The starting design is an 88-residue minibinder that lays its first and third helices across a largely helical face of its target, a bacterial RNase III domain-containing protein.

Target sequence: MADLPDALDTLRQNAWVGDAVLELYVRSWVLEHHGKMDAEMKTRFTCNQFLNCVGNPTKVEADIGVIYQRDGLEAAFAWIREHLEPLFVKQEARRAPRRH

Starting binder: SKSYKEQLIEGIRDVIRGLKRKLNKASILAGDPGDLVDVDADDADAADDDADAAAVAKAGMSPKGLKLTFKKLLRDFKKMLREVKAAN

Co-folded model of the target and the binder:
């Protein structure tokens, strides 16, 4: 990376942190709202295609990572609940008949 | 089929394994390959000190800061797993 090495490393590093936080939130959420573990639903909630609804996927995850580092796990979960979960719920309600 | 609680415990364990993999990558990036953890260990009991929270905030941009951040996150996830287990 030639343009902003420290900024790119920071973005990616924060996104690694945010990815882990998001994964935990989503697995718990899927189990609670679907009644069982559903790996496909978890993937749909965490994938770049979904995250693009809010912004650049790496940036979205990095923002979660920054919130975690600054304010802790519950604050990061609250952000996901407020900004991502309503969009995913809407997406799932509109989804075509599901594939197995 | 498994109960809701058993499925939640299994899910958190999966996330912990993934986080251990990220921690191990961060350890290698930080130049600390001797600090790799056993991804599959059932070590949910936390004995780790969280003494470096301020250092994590300041150093989060370095490979060492990233490693510390993942260690803290791993501790938070293990705490959550223990709390779920204790709700029995």
């Amino acid at each position: 990376m030639a343009d902003l090495p420290d900024a790119l490393d920071t973005l990616r590093q924060n996104a690694w942190v945010g990815d882990a936080v998001l994964e935990l939130y989503v697995r718990s959420w899927v189990l609670e709202h679907h009644g069982k573990m559903d790996a496909e639903m978890k993937t749909r909630f965490t994938c770049n295609q979904f995250l693009n609804c809010v912004g650049n996927p790496t940036k979205v995850e990095a923002d979660i990572g920054v919130i975690y580092q600054r304010d802790g796990l519950e604050a990061a979960f609250a952000w996901i609940r407020e900004h991502l979960e309503p969009l995913f719920v809407k997406q799932e309600a509109r989804r075509a008949p599901r594939r197995h | 089929s498994k109960s809701y609680k058993e499925q939640l415990i299994e899910g958190i364990r999966d996330v912990i394994r993934g986080l251990k993999r990220k921690l191990n990558k961060a350890s290698i990036l930080a130049g600390d390959p001797g600090d790799l953890v056993d991804v599959d260990a059932d070590d949910a009991d936390a004995a780790d000190d969280d003494a470096d929270a301020a250092a994590v905030a300041k150093a989060g941009m370095s490979p060492k800061g990233l490693k510390l951040t993942f260690k803290k996150l791993l501790r938070d996830f293990k705490k959550m797993l223990r709390e779920v287990k204790a709700a029995n």

Helix 1 runs from target Leu31, past Arg27, to Trp16. Helix 3 covers a hydrophobic stretch that includes target Val17, Val21, Leu24 and Tyr68. All structures and binding effects here are predicted by computer, not measured in a lab.

Every mutation is made in the binder, and each variant is compared with the incumbent, the best design so far.

## Variant 1: Leu66Gln + Phe70Ile + Asp76Met

Leu66 rests against target Gln13 and Trp16, Phe70 against target Trp16 and Val17, and Asp76 hydrogen-bonds to target Tyr68. Changing all three is predicted to be strongly deleterious. No reliable binding pose emerges, plausibly because helix 3 gives up both hydrophobic cover and a polar anchor.

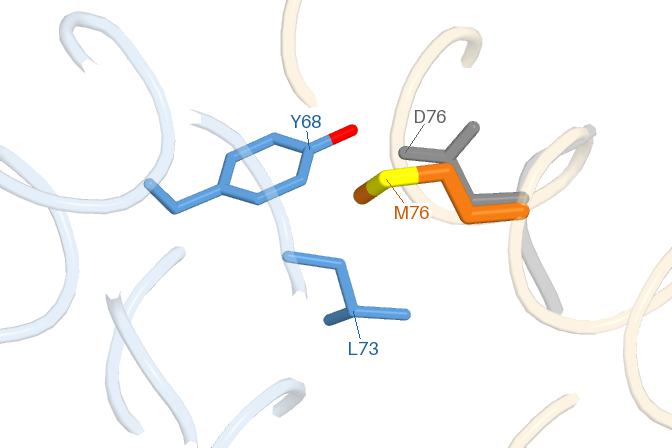
Asp76Met overlaid on the earlier pose near target Tyr68 and Leu73, with the old side chain gray, the new one orange and target residues blue. Dashes in these pictures mark polar contacts in a single prediction; the text goes by what most predictions agree on, which may be fewer bonds.

## Variant 2: Thr69Asn + Lys72Glu

Thr69 nestles among target Val17, Tyr68 and Gln69, while Lys72 hydrogen-bonds to that tyrosine. The modelled interaction gets weaker. Asn69 keeps only target Val17, Glu72 just grazes the tyrosine, and binder Phe77 loses target Ala20. A looser hold around the tyrosine is the likely cost.

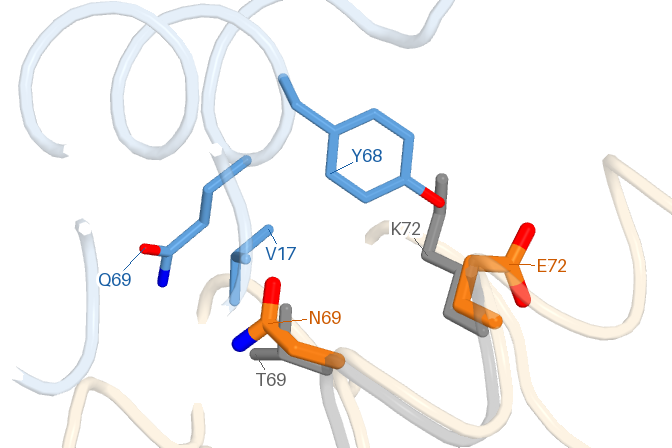
Thr69Asn + Lys72Glu beside target Val17, Tyr68 and Gln69.

## Variant 3: Ser62Gln + Phe77Arg

Ser62, in a loop, has no regular partner, whereas Phe77 sits against target Ala20, Leu24 and Leu73. The result is a large predicted loss, with the binder's placement uncertain. A charge in that greasy patch is the natural suspect, though the loop mutation may contribute.

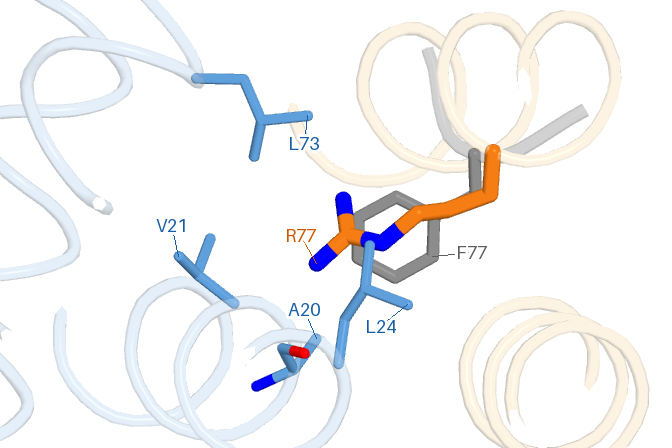
Phe77Arg overlaid on the earlier pose, with target Ala20, Val21, Leu24 and Leu73.

## Variant 4: Gln7Ile + Asp14Glu

Gln7 touches target Leu31 and hydrogen-bonds to the backbone of target Met37, and Asp14 forms a salt bridge with target Arg27. This pair is predicted to diminish binding and yields no dependable pose. Isoleucine's side chain cannot hydrogen-bond, and glutamate may carry its charge too far out.

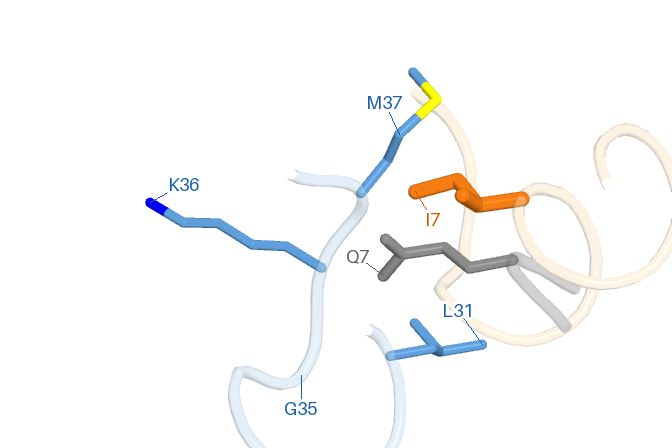
Gln7Ile near target Leu31, Gly35, Lys36 and Met37.

## Variant 5: Val15Ile + Asp76Ile

Val15 lies against target Glu23, Leu24 and Arg27, and Asp76 bonds to target Tyr68. Predicted binding falls sharply, and the complex has no settled arrangement. Extra bulk may crowd position 15, while isoleucine at 76 cannot keep the hydrogen bond.

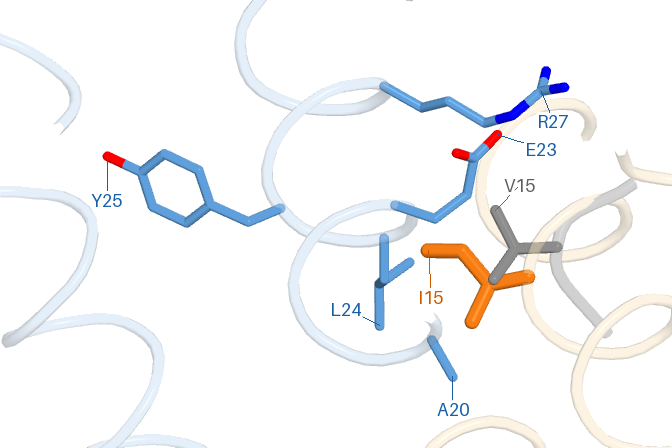
Val15Ile overlaid on the earlier pose, near target Glu23, Leu24 and Arg27.

## Variant 6: Phe70Tyr + Leu73Phe

Phe70 covers target Trp16 and Val17. Binder Leu73 meets target Val21 and Tyr68, and its backbone hydrogen-bonds to the latter. Enlarging both brings a heavy predicted loss and no trustworthy pose. Perhaps this part of the interface lacks room for an added hydroxyl or ring.

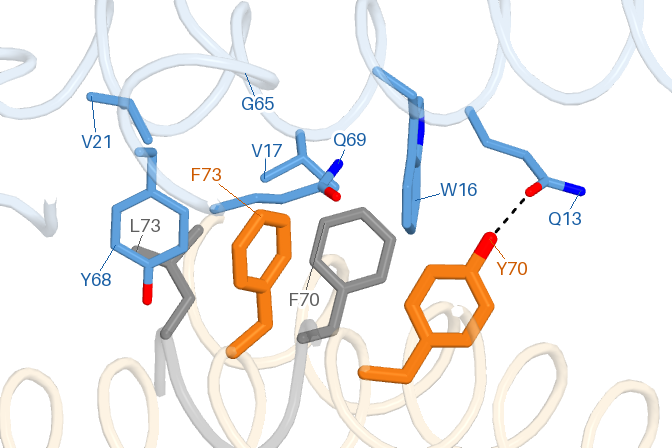
Phe70Tyr + Leu73Phe facing target Trp16, Val17, Val21 and Tyr68.

## Variant 7: Leu29Pro + Leu66Phe

Both leucines touch target Trp16, and Leu66 also reaches target Gln13. The variant is predicted to be deleterious, and its contacts cannot be assigned reliably. Proline may disturb helix 1, or phenylalanine may fit poorly beside the tryptophan.

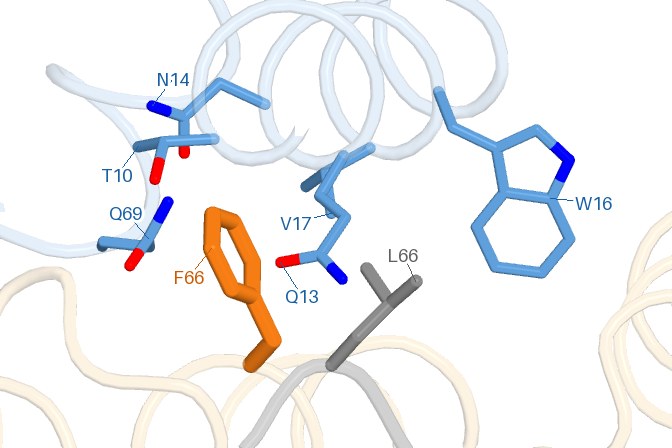
Leu66Phe among target Thr10, Gln13, Trp16 and Val17.

## Variant 8: Asp14Thr + Leu73Val

Asp14 pairs with target Arg27, and binder Leu73 fits against target Val21 and Tyr68. The modelled interaction gets much weaker, leaving no clear pose. Threonine cannot make the salt bridge, and valine may be too short to fill the leucine's place.

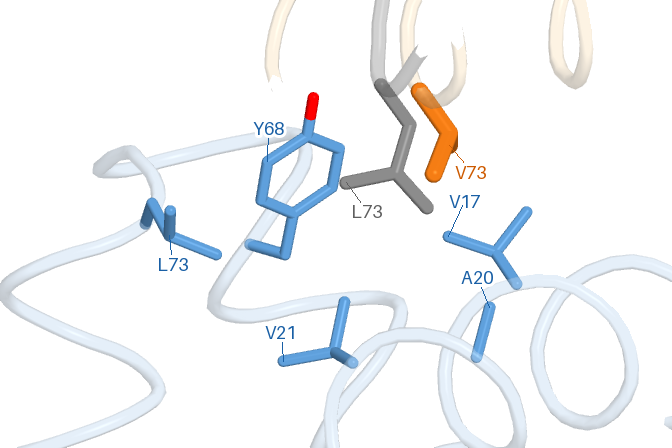
Leu73Val near target Val17, Ala20, Val21 and Tyr68.

## Variant 9: Pro63Ala + Leu66Ala + Asp76Pro

Pro63 makes no lasting contact, Leu66 leans on target Gln13 and Trp16, and Asp76 bonds to target Tyr68. Together the mutations are predicted to be highly deleterious. The binder finds no convincing position, possibly because alanine removes packing while proline disrupts helix 3.

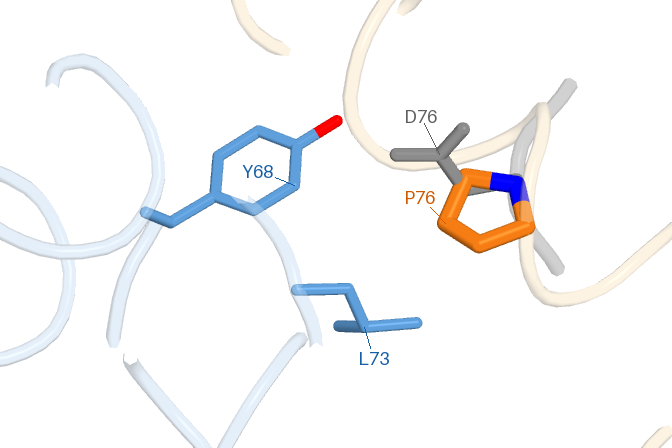
Asp76Pro overlaid on the earlier pose, beside target Tyr68 and Leu73.

## Variant 10: Asp14Leu + Leu19Tyr

Asp14 offsets the charge of target Arg27, while Leu19 only brushes target Ala20. A large predicted loss follows, without a dependable pose. The salt bridge is no longer possible, and tyrosine may be too bulky for position 19.

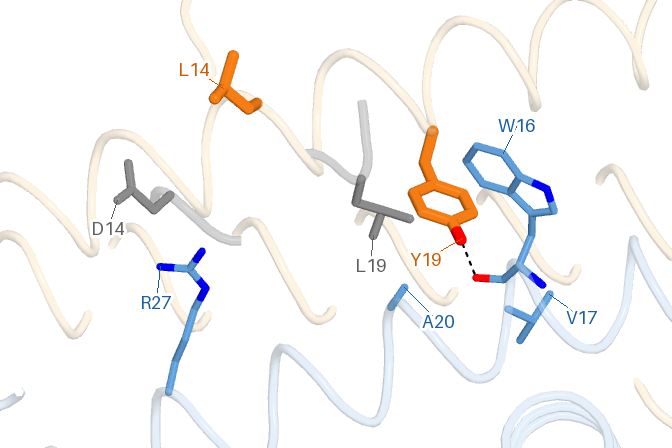
Asp14Leu + Leu19Tyr with target Trp16, Val17, Ala20 and Arg27.

## Variant 11: Lys25Val + Ser62Gly

Lys25 lies against target Trp16, and Ser62 has no consistent contact. The pair is predicted to boost binding greatly, and this variant becomes the incumbent.

Val25 still meets the tryptophan, and the backbone of Gly62 now hydrogen-bonds to target Gln13. Valine offers the ring a compact, uncharged surface, while glycine's flexibility may let the loop turn its backbone toward the target. Neither mutation is tested alone, so the credit cannot be divided.

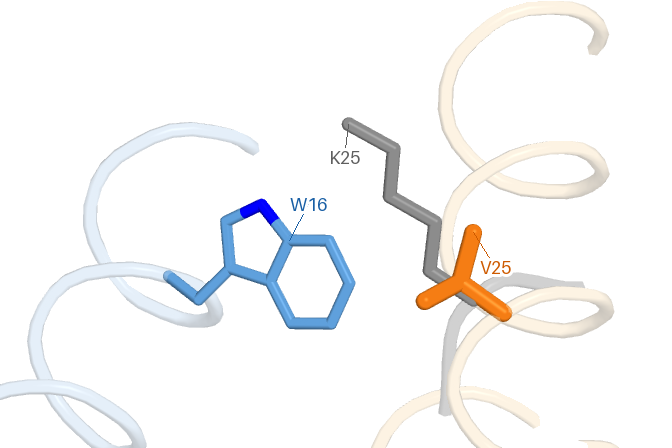
Lys25Val beside target Trp16.

## Variant 12: Gly62Thr + Thr69Val

Gly62 makes that backbone bond, and Thr69 contacts target Val17, Tyr68 and Gln69. Replacing them weakens the modelled interaction. Val69 keeps the same neighbors, but Thr62 scarcely reaches target Gln13. Binder Val15 and Lys22 also lose packing against target Arg27 and Ala20, respectively. The loop looks the likelier cause, since threonine restricts the backbone far more than glycine does.

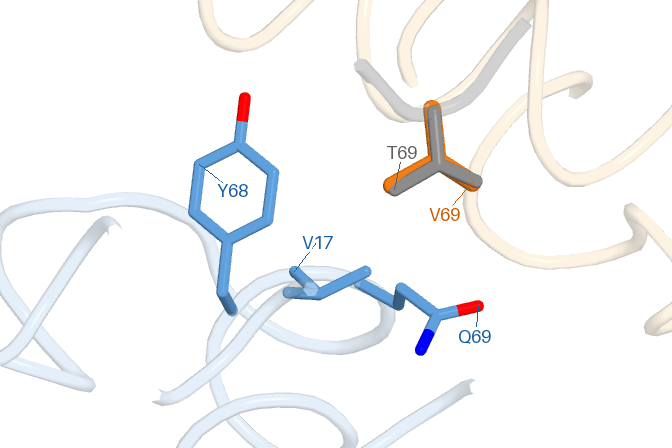
Thr69Val among target Val17, Tyr68 and Gln69.

## Variant 13: Val15Ala + Leu29Met + Lys72Arg

Val15 touches target Glu23, Leu24 and Arg27, Leu29 has no stable contact in the incumbent, and Lys72 hydrogen-bonds to target Tyr68. The combination is predicted to be beneficial, and all three mutations are carried forward.

Ala15 retains only target Leu24, and binder Phe77 loses target Leu73. In exchange, Met29 reaches target Leu8, while Arg72 lies against the tyrosine and hydrogen-bonds to the backbone of target Gln69. The reach of these longer side chains may outweigh the lost packing, or alanine may ease a tight fit.

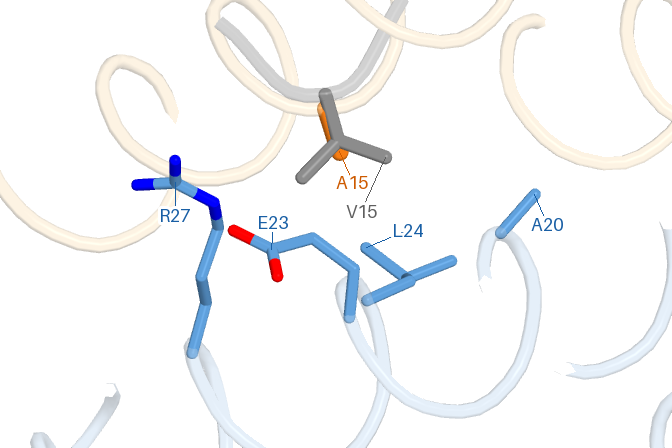
Val15Ala facing target Ala20, Glu23, Leu24 and Arg27.

## Variant 14: Tyr4Leu + Leu66Ser + Asp76Ile

Tyr4 rests on target Leu31, Leu66 on target Gln13 and Trp16, and Asp76 bonds to target Tyr68. The outcome is a predicted loss. The binder sits differently, with Leu4 on target Ser28 and Leu31, Ser66 skimming target Asp6 and Ala7, and Ile76 on target Val17 and Gln69. Removing anchors from helix 3 may let it slip into this less favorable arrangement.

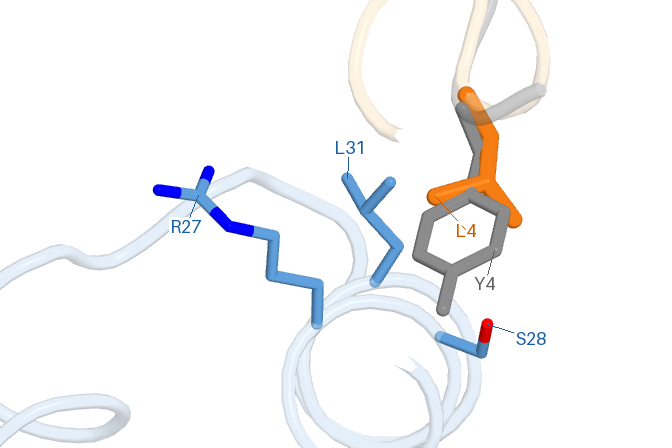
Tyr4Leu near target Arg27, Ser28 and Leu31, with the old binder overlaid on the new pose.

## Variant 15: Gly11Gln + Leu19Val

Gly11 makes only glancing contact with target Arg27, as does Leu19 with target Ala20. The modelled interaction gets stronger, making this the new incumbent.

Gln11 hydrogen-bonds to target Arg27 and packs against both it and target Met37, although binder Gln7 loses its bond to the methionine's backbone. Val19 stays marginal, and binder Phe77 regains target Leu73. Glutamine filling an empty space is an appealing explanation, but the valine may also help.

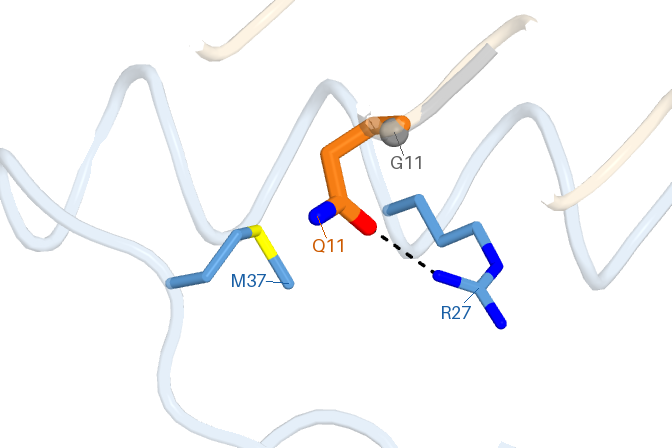
Gly11Gln with target Arg27 and Met37.

## Variant 16: Arg72Gly + Phe77Trp

Arg72 engages target Tyr68 and Gln69, and binder Phe77 covers target Leu24 and Leu73. These mutations are predicted to diminish binding severely. Gly72 hardly contacts the tyrosine, and binder Leu8 loses target Ser28. Trp77 keeps its predecessor's partners and adds target Val21, so either that cannot make up for the missing arginine or the larger ring itself strains the fit.

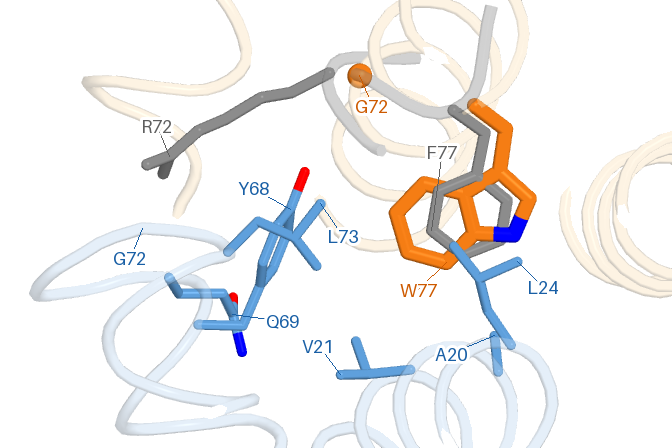
Arg72Gly + Phe77Trp near target Val21, Leu24, Tyr68, Gln69 and Leu73.

## Variant 17: Tyr4Met + Leu8Met + Leu73Tyr

Binder Tyr4 and Leu8 share target Leu31, with Leu8 also touching target Ser28. Binder Leu73 sits against target Val21 and Tyr68. The predicted loss is large, and no credible pose remains. As in variant 6, an aromatic ring may overfill position 73, though both cases include other mutations.

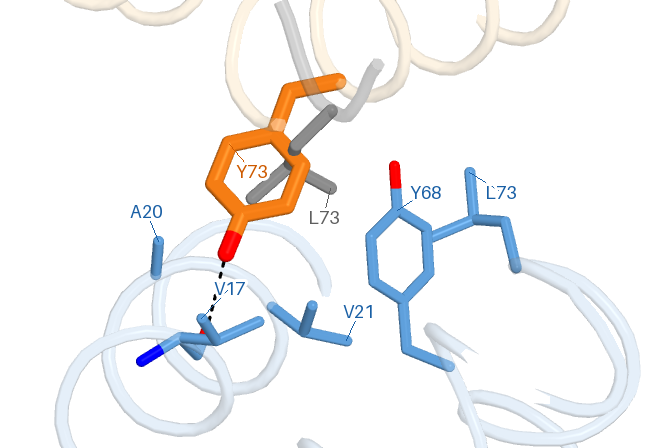
Leu73Tyr near target Val17, Ala20, Val21 and Tyr68.

## Variant 18: Tyr4Asn + Gln11Phe + Gly62Ser

Tyr4 contacts target Leu31, Gln11 engages target Arg27 and Met37, and Gly62 bonds to target Gln13. Modelled binding becomes far weaker. Asn4 and Ser62 all but lose those partners, and binder Phe77 leaves target Leu73. Phe11 packs against target Arg27, Leu31 and Met37 but makes no hydrogen bond. Its broader packing apparently cannot offset the combined losses.

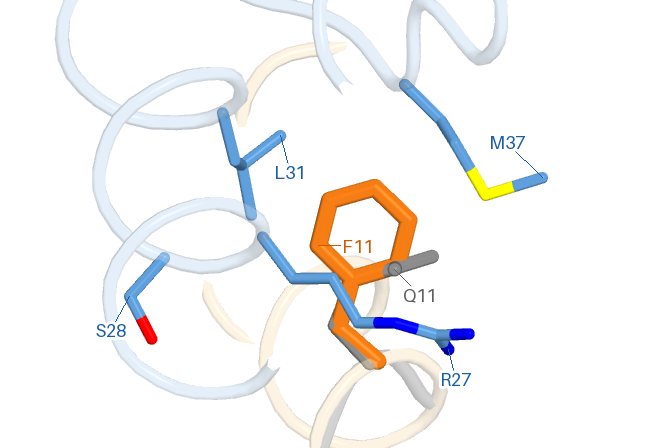
Gln11Phe among target Arg27, Ser28, Leu31 and Met37.

## Variant 19: Tyr4Phe + Phe70Glu + Phe77Asn

Tyr4 touches target Leu31, Phe70 covers target Trp16 and Val17, and Phe77 meets target Leu24 and Leu73. The variant is predicted to be strongly deleterious and cannot be placed reliably. Turning two hydrophobic anchors polar probably matters more than removing the tyrosine's hydroxyl.

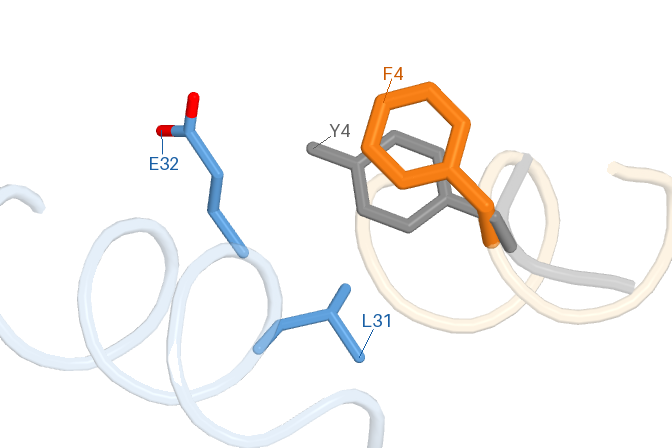
Tyr4Phe overlaid on the earlier pose, beside target Leu31 and Glu32.

## What this target wants

The best design is variant 15, which carries Gly11Gln + Val15Ala + Leu19Val + Lys25Val + Leu29Met + Ser62Gly + Lys72Arg. It is predicted to bind far better than the start, and its interface is modelled with confidence.

Final binder: SKSYKEQLIEQIRDAIRGVKRKLNVASIMAGDPGDLVDVDADDADAADDDADAAAVAKAGMGPKGLKLTFKRLLRDFKKMLREVKAAN

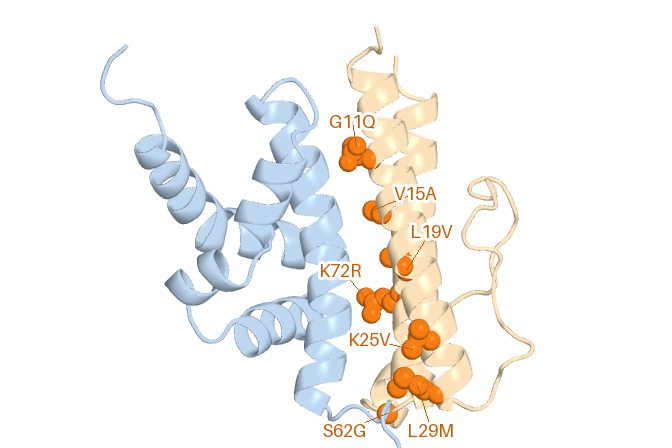
The final complex, with the target pale blue, the binder pale orange and side chains that differ from the start as orange spheres.

Because the mutations came in groups, lessons about single positions are inferences. On helix 3, the predictions favor closely fitted hydrophobic side chains: Leu66 and Phe70 at target Trp16, Leu73 at target Val21, and Phe77 at target Leu24. Alongside them, binder Thr69, Arg72 and Asp76 surround target Tyr68 with packing and hydrogen bonding.

On helix 1, they favor polar partners for the target's charges, with Gln11 and Asp14 at target Arg27 and Lys22 at target Asp19. Binder Tyr4 and Leu8 cover target Leu31, and the best design has small nonpolar residues at 15, 19 and 25. In the loop, they favor glycine at 62, whose backbone reaches target Gln13.

The predictions disfavor variants that make the hydrophobic anchors polar, put a ring at binder position 73, introduce proline into a contact helix, or give up the polar links to target Gln13, Arg27 and Tyr68.